Student: The target is the nucleoid-associated protein COT42_08295, from the Cyanobacteriota/Melainabacteria group: MIFGQMGDMMKMAREMQGKLKQVKQELEREIYDGFADGVVVKVSGDMEVKEISIEPRMMEPVKKDNLQRNLKEALKKALGAAKDAAAKKMKGVTGGMGLPGLPGM

The starting design is a 65-residue minibinder: SLEKAYENLEEIIIVLESGGDEEAIDVAEDAADEFIDYLEEEGDPEGAEIARELKEALREARRRQ

How does it sit?

Tutor: Its three helices meet a largely helical, methionine-rich surface. Binder helix 1 runs along the target from Met10 to Lys24, helix 2 reaches target Met16, Leu20 and Met90, and helix 3 covers target Met9, Ala13 and both chain ends. Every structure and binding change here is computed by a prediction model, not measured. Each round alters the incumbent, the best design so far.

Student: Does E46G/L54Q bind more tightly than the starting design?

Tutor: No, predicted binding is far weaker, with no reliable pose. In helix 3, Glu46 lay against target Met105, and Leu54 against target Met9 and Ala13. Glycine may loosen the helix, and glutamine may be too polar for that patch.

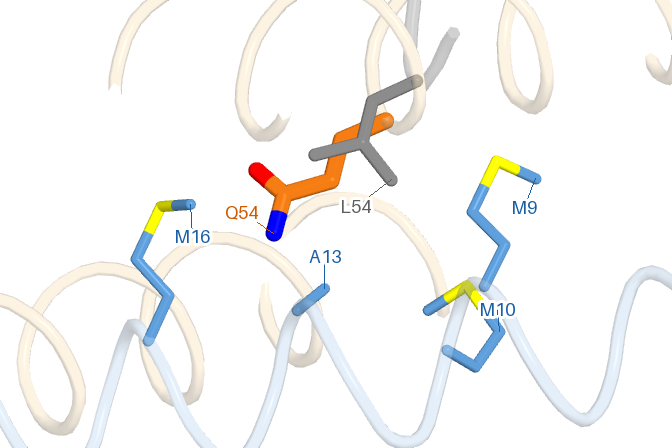
L54Q laid onto the earlier pose near target Met9 and Ala13, with the old side chain gray, the new one orange and target residues blue. The close-ups each come from a single predicted structure, whose polar contacts are dashed; the discussion ignores those that don't recur across predictions.

Student: Claim: E46H/L54D and the incumbent bind about equally. True or false?

Tutor: False; it is predicted to bind far worse, again without a settled pose. Aspartate would put a charge into Leu54's oily site, a plausible cost, though His46 may contribute.

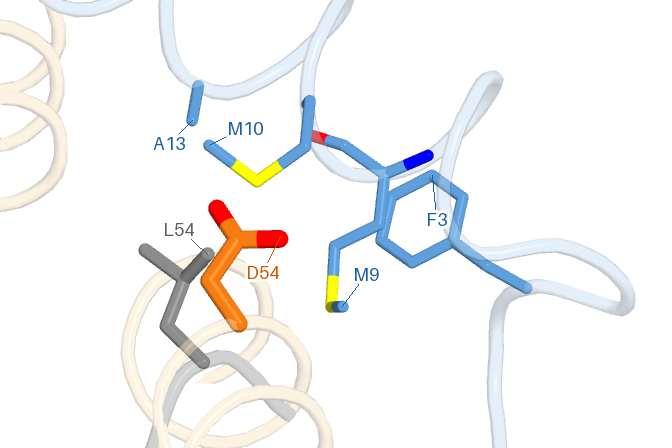
L54D laid onto the earlier pose near target Phe3, Met9 and Ala13.

Student: Is L9P/Y38S a better binder?

Tutor: No, a far poorer one in the model, which cannot place it reliably. Leu9 rested on target Met16 and Gln17, and Tyr38 on target Met90. Proline probably disrupts helix 1, while serine removes helix 2's aromatic cover for that methionine.

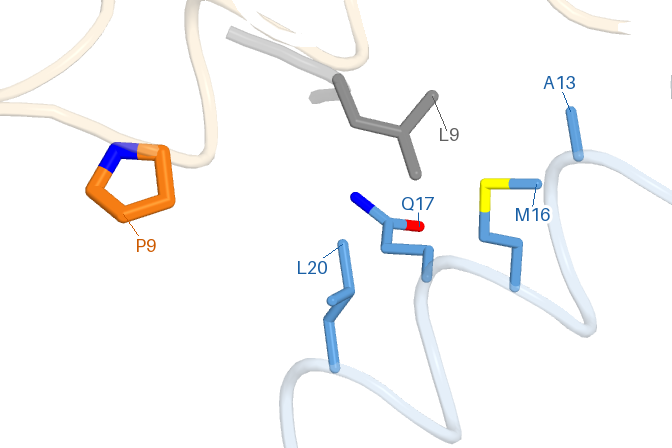
L9P laid onto the earlier pose near target Met16, Gln17 and Leu20.

Student: Does L2V/I13S tighten binding?

Tutor: No, it is predicted to be weaker. Val2 keeps target Val23 and Lys24, trading target Leu20 for Leu27. Ile13 spanned target Met10, Ala13, Arg14 and Gln17, whereas serine only hydrogen-bonds to Gln17. That lost packing is the likelier cost, despite binder Ile50 gaining target Met97.

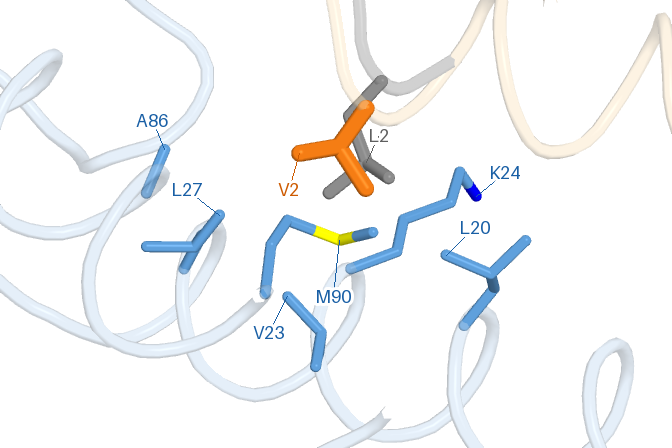
L2V near target Leu20, Val23, Lys24 and Leu27.

Student: True or false: L2D/Y6T binds about as well as the incumbent.

Tutor: False; modelled binding is far worse, and the pose changes. Leu2 and Tyr6 covered the target from Gln17 to Lys24. Now Asp2 grazes target Met6 and Thr6 meets target Gln5. Small polar replacements apparently cannot hold helix 1 in place.

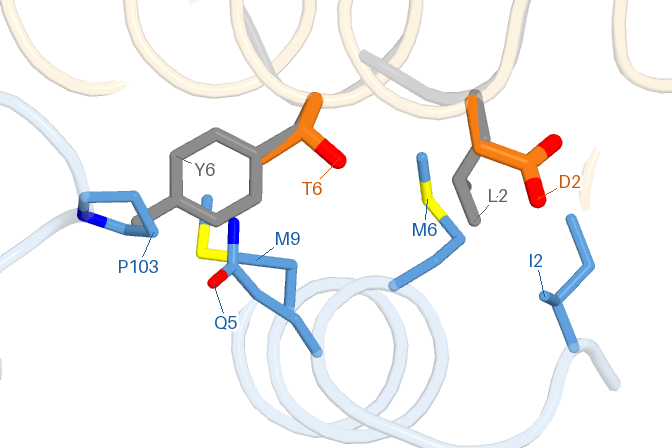
Y6T and L2D near target Gln5 and Met6, with the old binder laid onto the new pose.

Student: Is D44F/L54I the better binder?

Tutor: No, it is predicted to be far poorer. Loop residue 44 trades its hydrogen bond to target Thr94 for packing on target Ala87 and Met90. Ile54 keeps target Ala13 but loses Met9, and binder Ile13 and Tyr38 lose target Met10 and Met90, respectively. Either new shape may unsettle the fit.

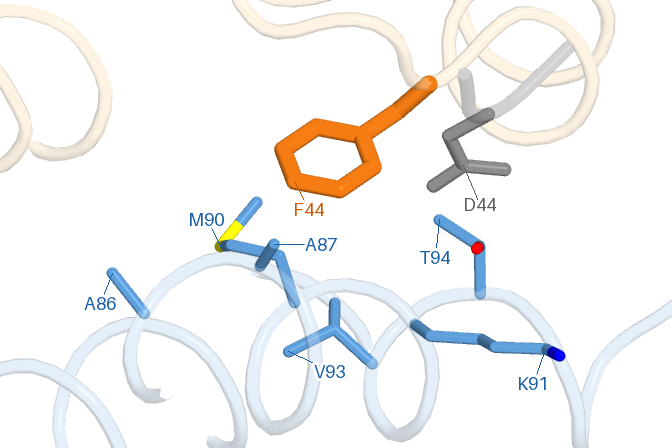
D44F near target Ala87, Met90 and Thr94.

Student: Does I13D/E53S bind more tightly?

Tutor: No, far more weakly by prediction, with no dependable pose. Aspartate replaces Ile13's broad nonpolar surface with a charge. Serine is probably too short to match Glu53's hydrogen bonding to the backbone of target Met1 and Ile2.

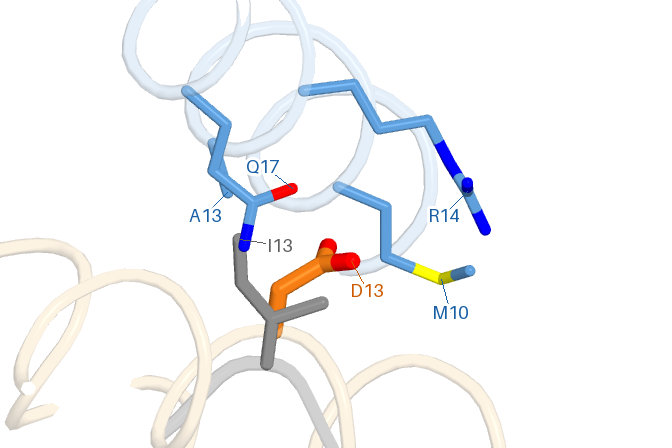
I13D near target Met10, Ala13, Arg14 and Gln17.

Student: Claim: E49L/L54Y and the incumbent bind about equally.

Tutor: True, as modelled, so the incumbent stays. Tyr54 keeps target Met9 and Ala13, adds Phe3 and hydrogen-bonds to the Ala13 backbone. Leu49 loses target Met105 and only brushes Ile2, while binder Ala57 loses target Met6. Gains and losses may cancel.

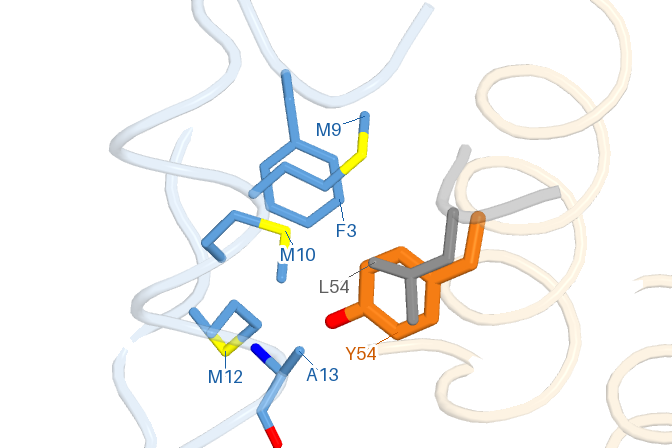
L54Y near target Phe3, Met9 and Ala13.

Student: Is K4D/N8D a better binder?

Tutor: No, they are predicted to be on par. Neither helix 1 position touches the target consistently, before or after, which probably explains why the added negative charge is tolerated.

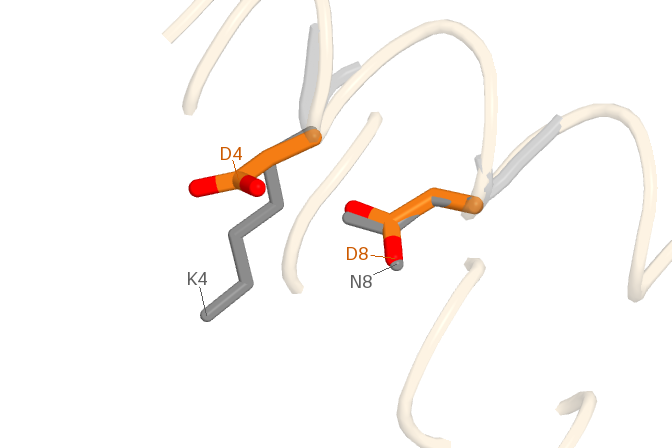
K4D and N8D, with no target residue close enough to draw.

Student: Does E53P/L54F bind more tightly?

Tutor: No, computed binding is weaker. Phe54 adds target Met12 and Met16, but Pro53 leaves the target's N-terminus for Met9 and Leu99, giving up hydrogen bonding. Binder Ile13 and Phe35 also lose target Met10 and Leu20, respectively. Since tyrosine was tolerated at 54, proline straining helix 3 is my first suspect.

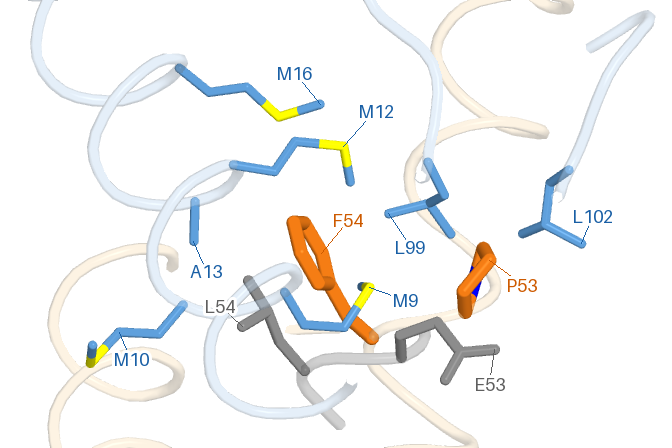
E53P and L54F near target Met9, Met12, Met16 and Leu99.

Student: Y6H/E10P binds about as well as the incumbent: true or false?

Tutor: False; the prediction is far worse, with no trustworthy pose. Histidine offers less surface than Tyr6 did to target Gln17, Leu20 and Lys21. Glu10 only skimmed target Gln17, but proline there could break helix 1.

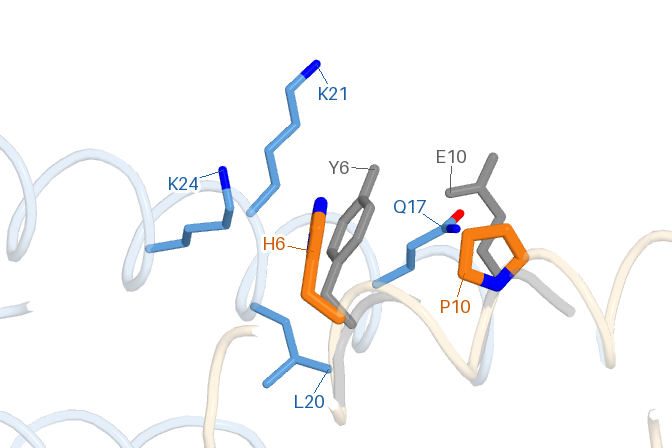
Y6H and E10P laid onto the earlier pose near target Gln17, Leu20 and Lys21.

Student: Is L2I/F35Q the better binder?

Tutor: No, it is expected to be poorer. Ile2 leaves the target's Leu20 to Lys24 stretch for Met90, which binder Tyr38 loses. Gln35 makes no lasting contact where phenylalanine covered target Met16 and Leu20. Both swaps seem to uncover nonpolar surface.

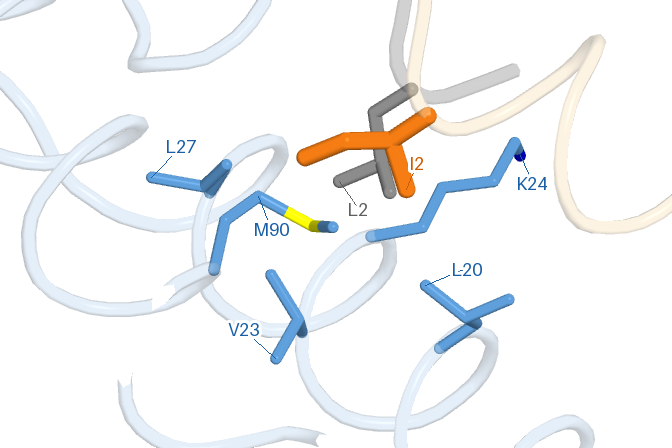
L2I near target Leu20, Val23, Lys24 and Met90.

Student: Does L2V/E3A bind more tightly?

Tutor: Yes, it is predicted to, and it becomes the incumbent. Val2 gives up target Leu20 but touches Val23, Lys24, Leu27 and Met90, perhaps bridging the target's helices. Ala3 meets target Lys24, as glutamate did, and alanine favors helices. Neither swap is isolated, though Val2's presence here strengthens the suspicion against Ser13 earlier.

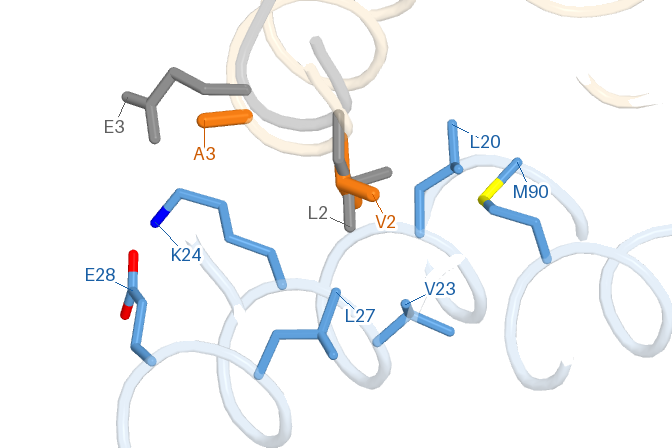
L2V and E3A near target Val23, Lys24, Leu27 and Met90.

Student: Claim: Y6H/D44T and this incumbent bind about equally.

Tutor: False; it is modelled as far worse, with no convincing pose. It replaces both Tyr6, which lay along target Gln17, Leu20 and Lys21, and Asp44, which hydrogen-bonded to target Thr94. Each variant lacking Tyr6 has fared badly, suggesting that ring matters, although a second swap always accompanies its loss.

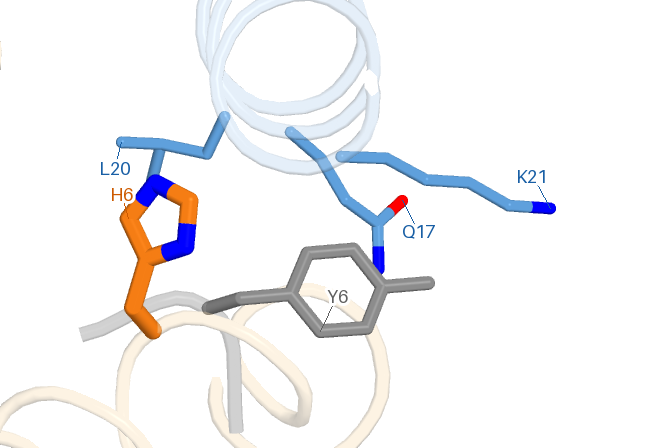
Y6H laid onto the earlier pose near target Gln17, Leu20 and Lys21.

Student: Is D44V/P45E a better binder?

Tutor: Yes, by prediction, and both swaps carry forward. Val44 leaves target Thr94 to pack on Met90, while binder Glu46 takes over hydrogen bonding to Thr94. Binder Glu49 and Ile50 lose target Ile2 and Met12, respectively. Position 45 has no steady contact either way, but removing proline may let the start of helix 3 adjust.

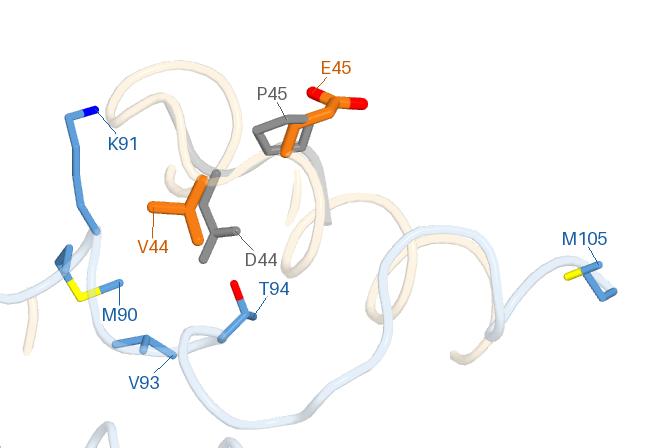
D44V and P45E near target Met90, Lys91 and Thr94.

Student: Does I13Y/F35W bind more tightly than that?

Tutor: No, predicted binding is far weaker, and the pose is unresolved. Ile13 fitted between target Met10 and Gln17, and Phe35 against target Met16 and Leu20. Both replacements are bulkier, so crowding is plausible.

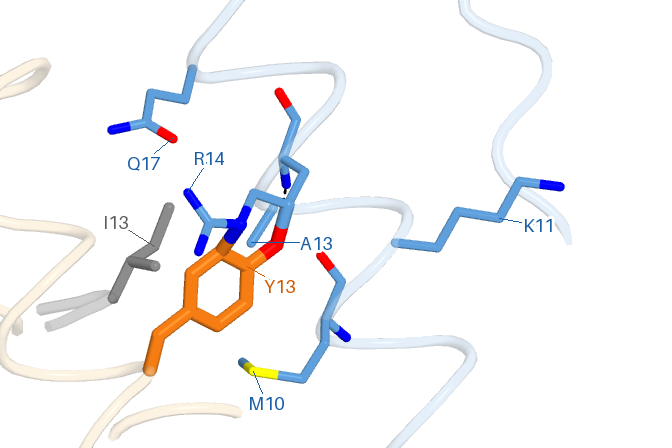
I13Y near target Met10, Ala13, Arg14 and Gln17.

Student: True or false: A5Y/E17R binds about as well as the incumbent.

Tutor: False; it is computed to be far worse, with no firm placement. Glu17 packed on target Met10 and formed a salt bridge with Arg14, which arginine would likely repel. Ala5 just reached target Leu20, and tyrosine may not fit there.

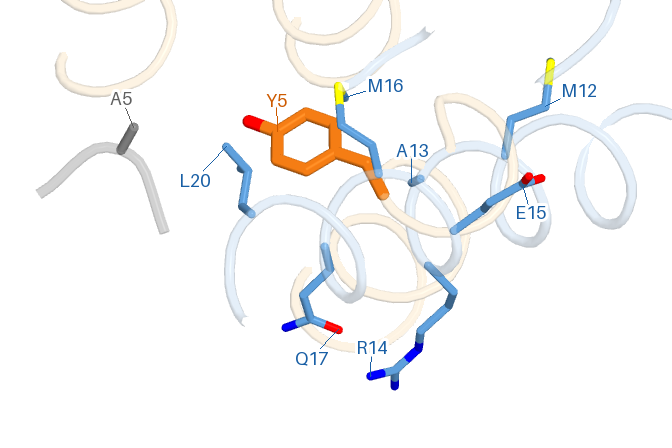
A5Y laid onto the earlier pose near target Met16, Gln17 and Leu20.

Student: Is E42K/I50Y the better binder?

Tutor: No, it is predicted to be poorer, in a different pose. Glu42 made a backbone hydrogen bond with target Lys91; Lys42 instead meets target Asp46 and forms a salt bridge with Glu48. Position 50 moves from target Met16 and Leu99 to Met90 and Lys91. Reversed charge or extra bulk could drive the shift.

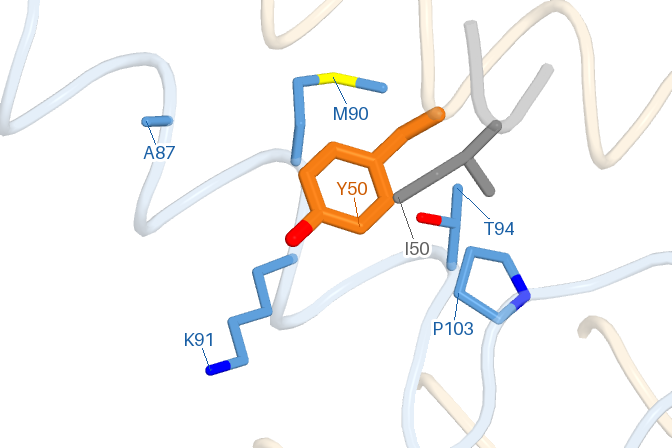
I50Y near target Met90 and Lys91, with the old binder laid onto the new pose.

Student: Does I13M/G47P bind more tightly?

Tutor: No, predicted binding is essentially unchanged, so neither swap is kept. Met13 holds target Met10 and Ala13 but loses Arg14 and Gln17. Pro47 presses on target Met16 and Thr94, which glycine hardly reached, while binder Glu46 trades Thr94 for target Met97. Proline is probably tolerated because it sits in helix 3's first turn.

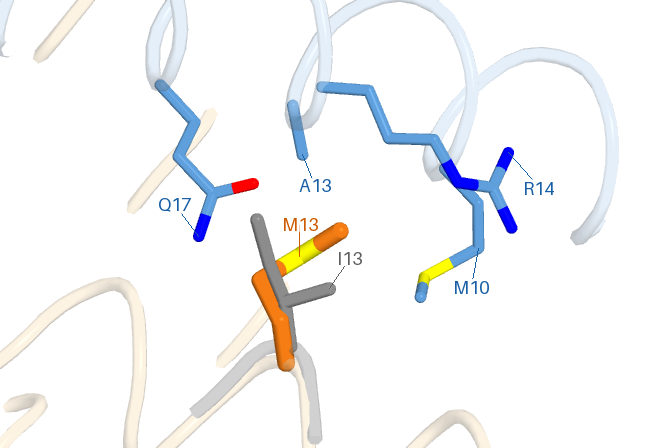
I13M near target Met10, Ala13, Arg14 and Gln17.

Student: Which design is best overall?

Tutor: L2V/E3A/D44V/P45E, predicted to bind far better than the start, with a confidently modelled interface: SVAKAYENLEEIIIVLESGGDEEAIDVAEDAADEFIDYLEEEGVEEGAEIARELKEALREARRRQ

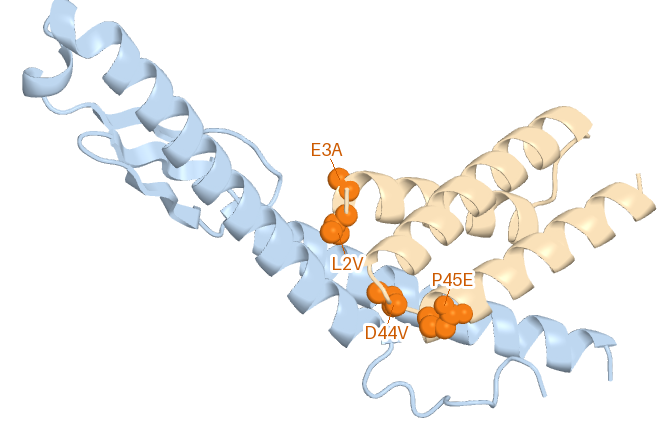
The final complex, with the target pale blue, the binder pale orange and side chains that differ from the start as orange spheres.

Student: What does this target want from a binder?

Tutor: The predictions favor broad nonpolar contact, though paired swaps leave individual credit uncertain. On binder helix 1, they favor valine at 2 with alanine at 3, tyrosine at 6, leucine at 9, and isoleucine or perhaps methionine at 13. Binder Glu17 complements target Arg14.

Binder Phe35 and Ile50 cover target Met16, while Tyr38 and Val44 cover target Met90. Val44 is favored together with Glu45, with binder Glu46 hydrogen-bonding to target Thr94. At binder position 54, leucine suits target Met9 and Ala13, and tyrosine is tolerated.

The predictions disfavor small polar or charged side chains at binder positions 2, 6, 13 and 54, extra bulk at 13, 35 and 50, positive charge at 17 and 42, and proline in the body of a helix.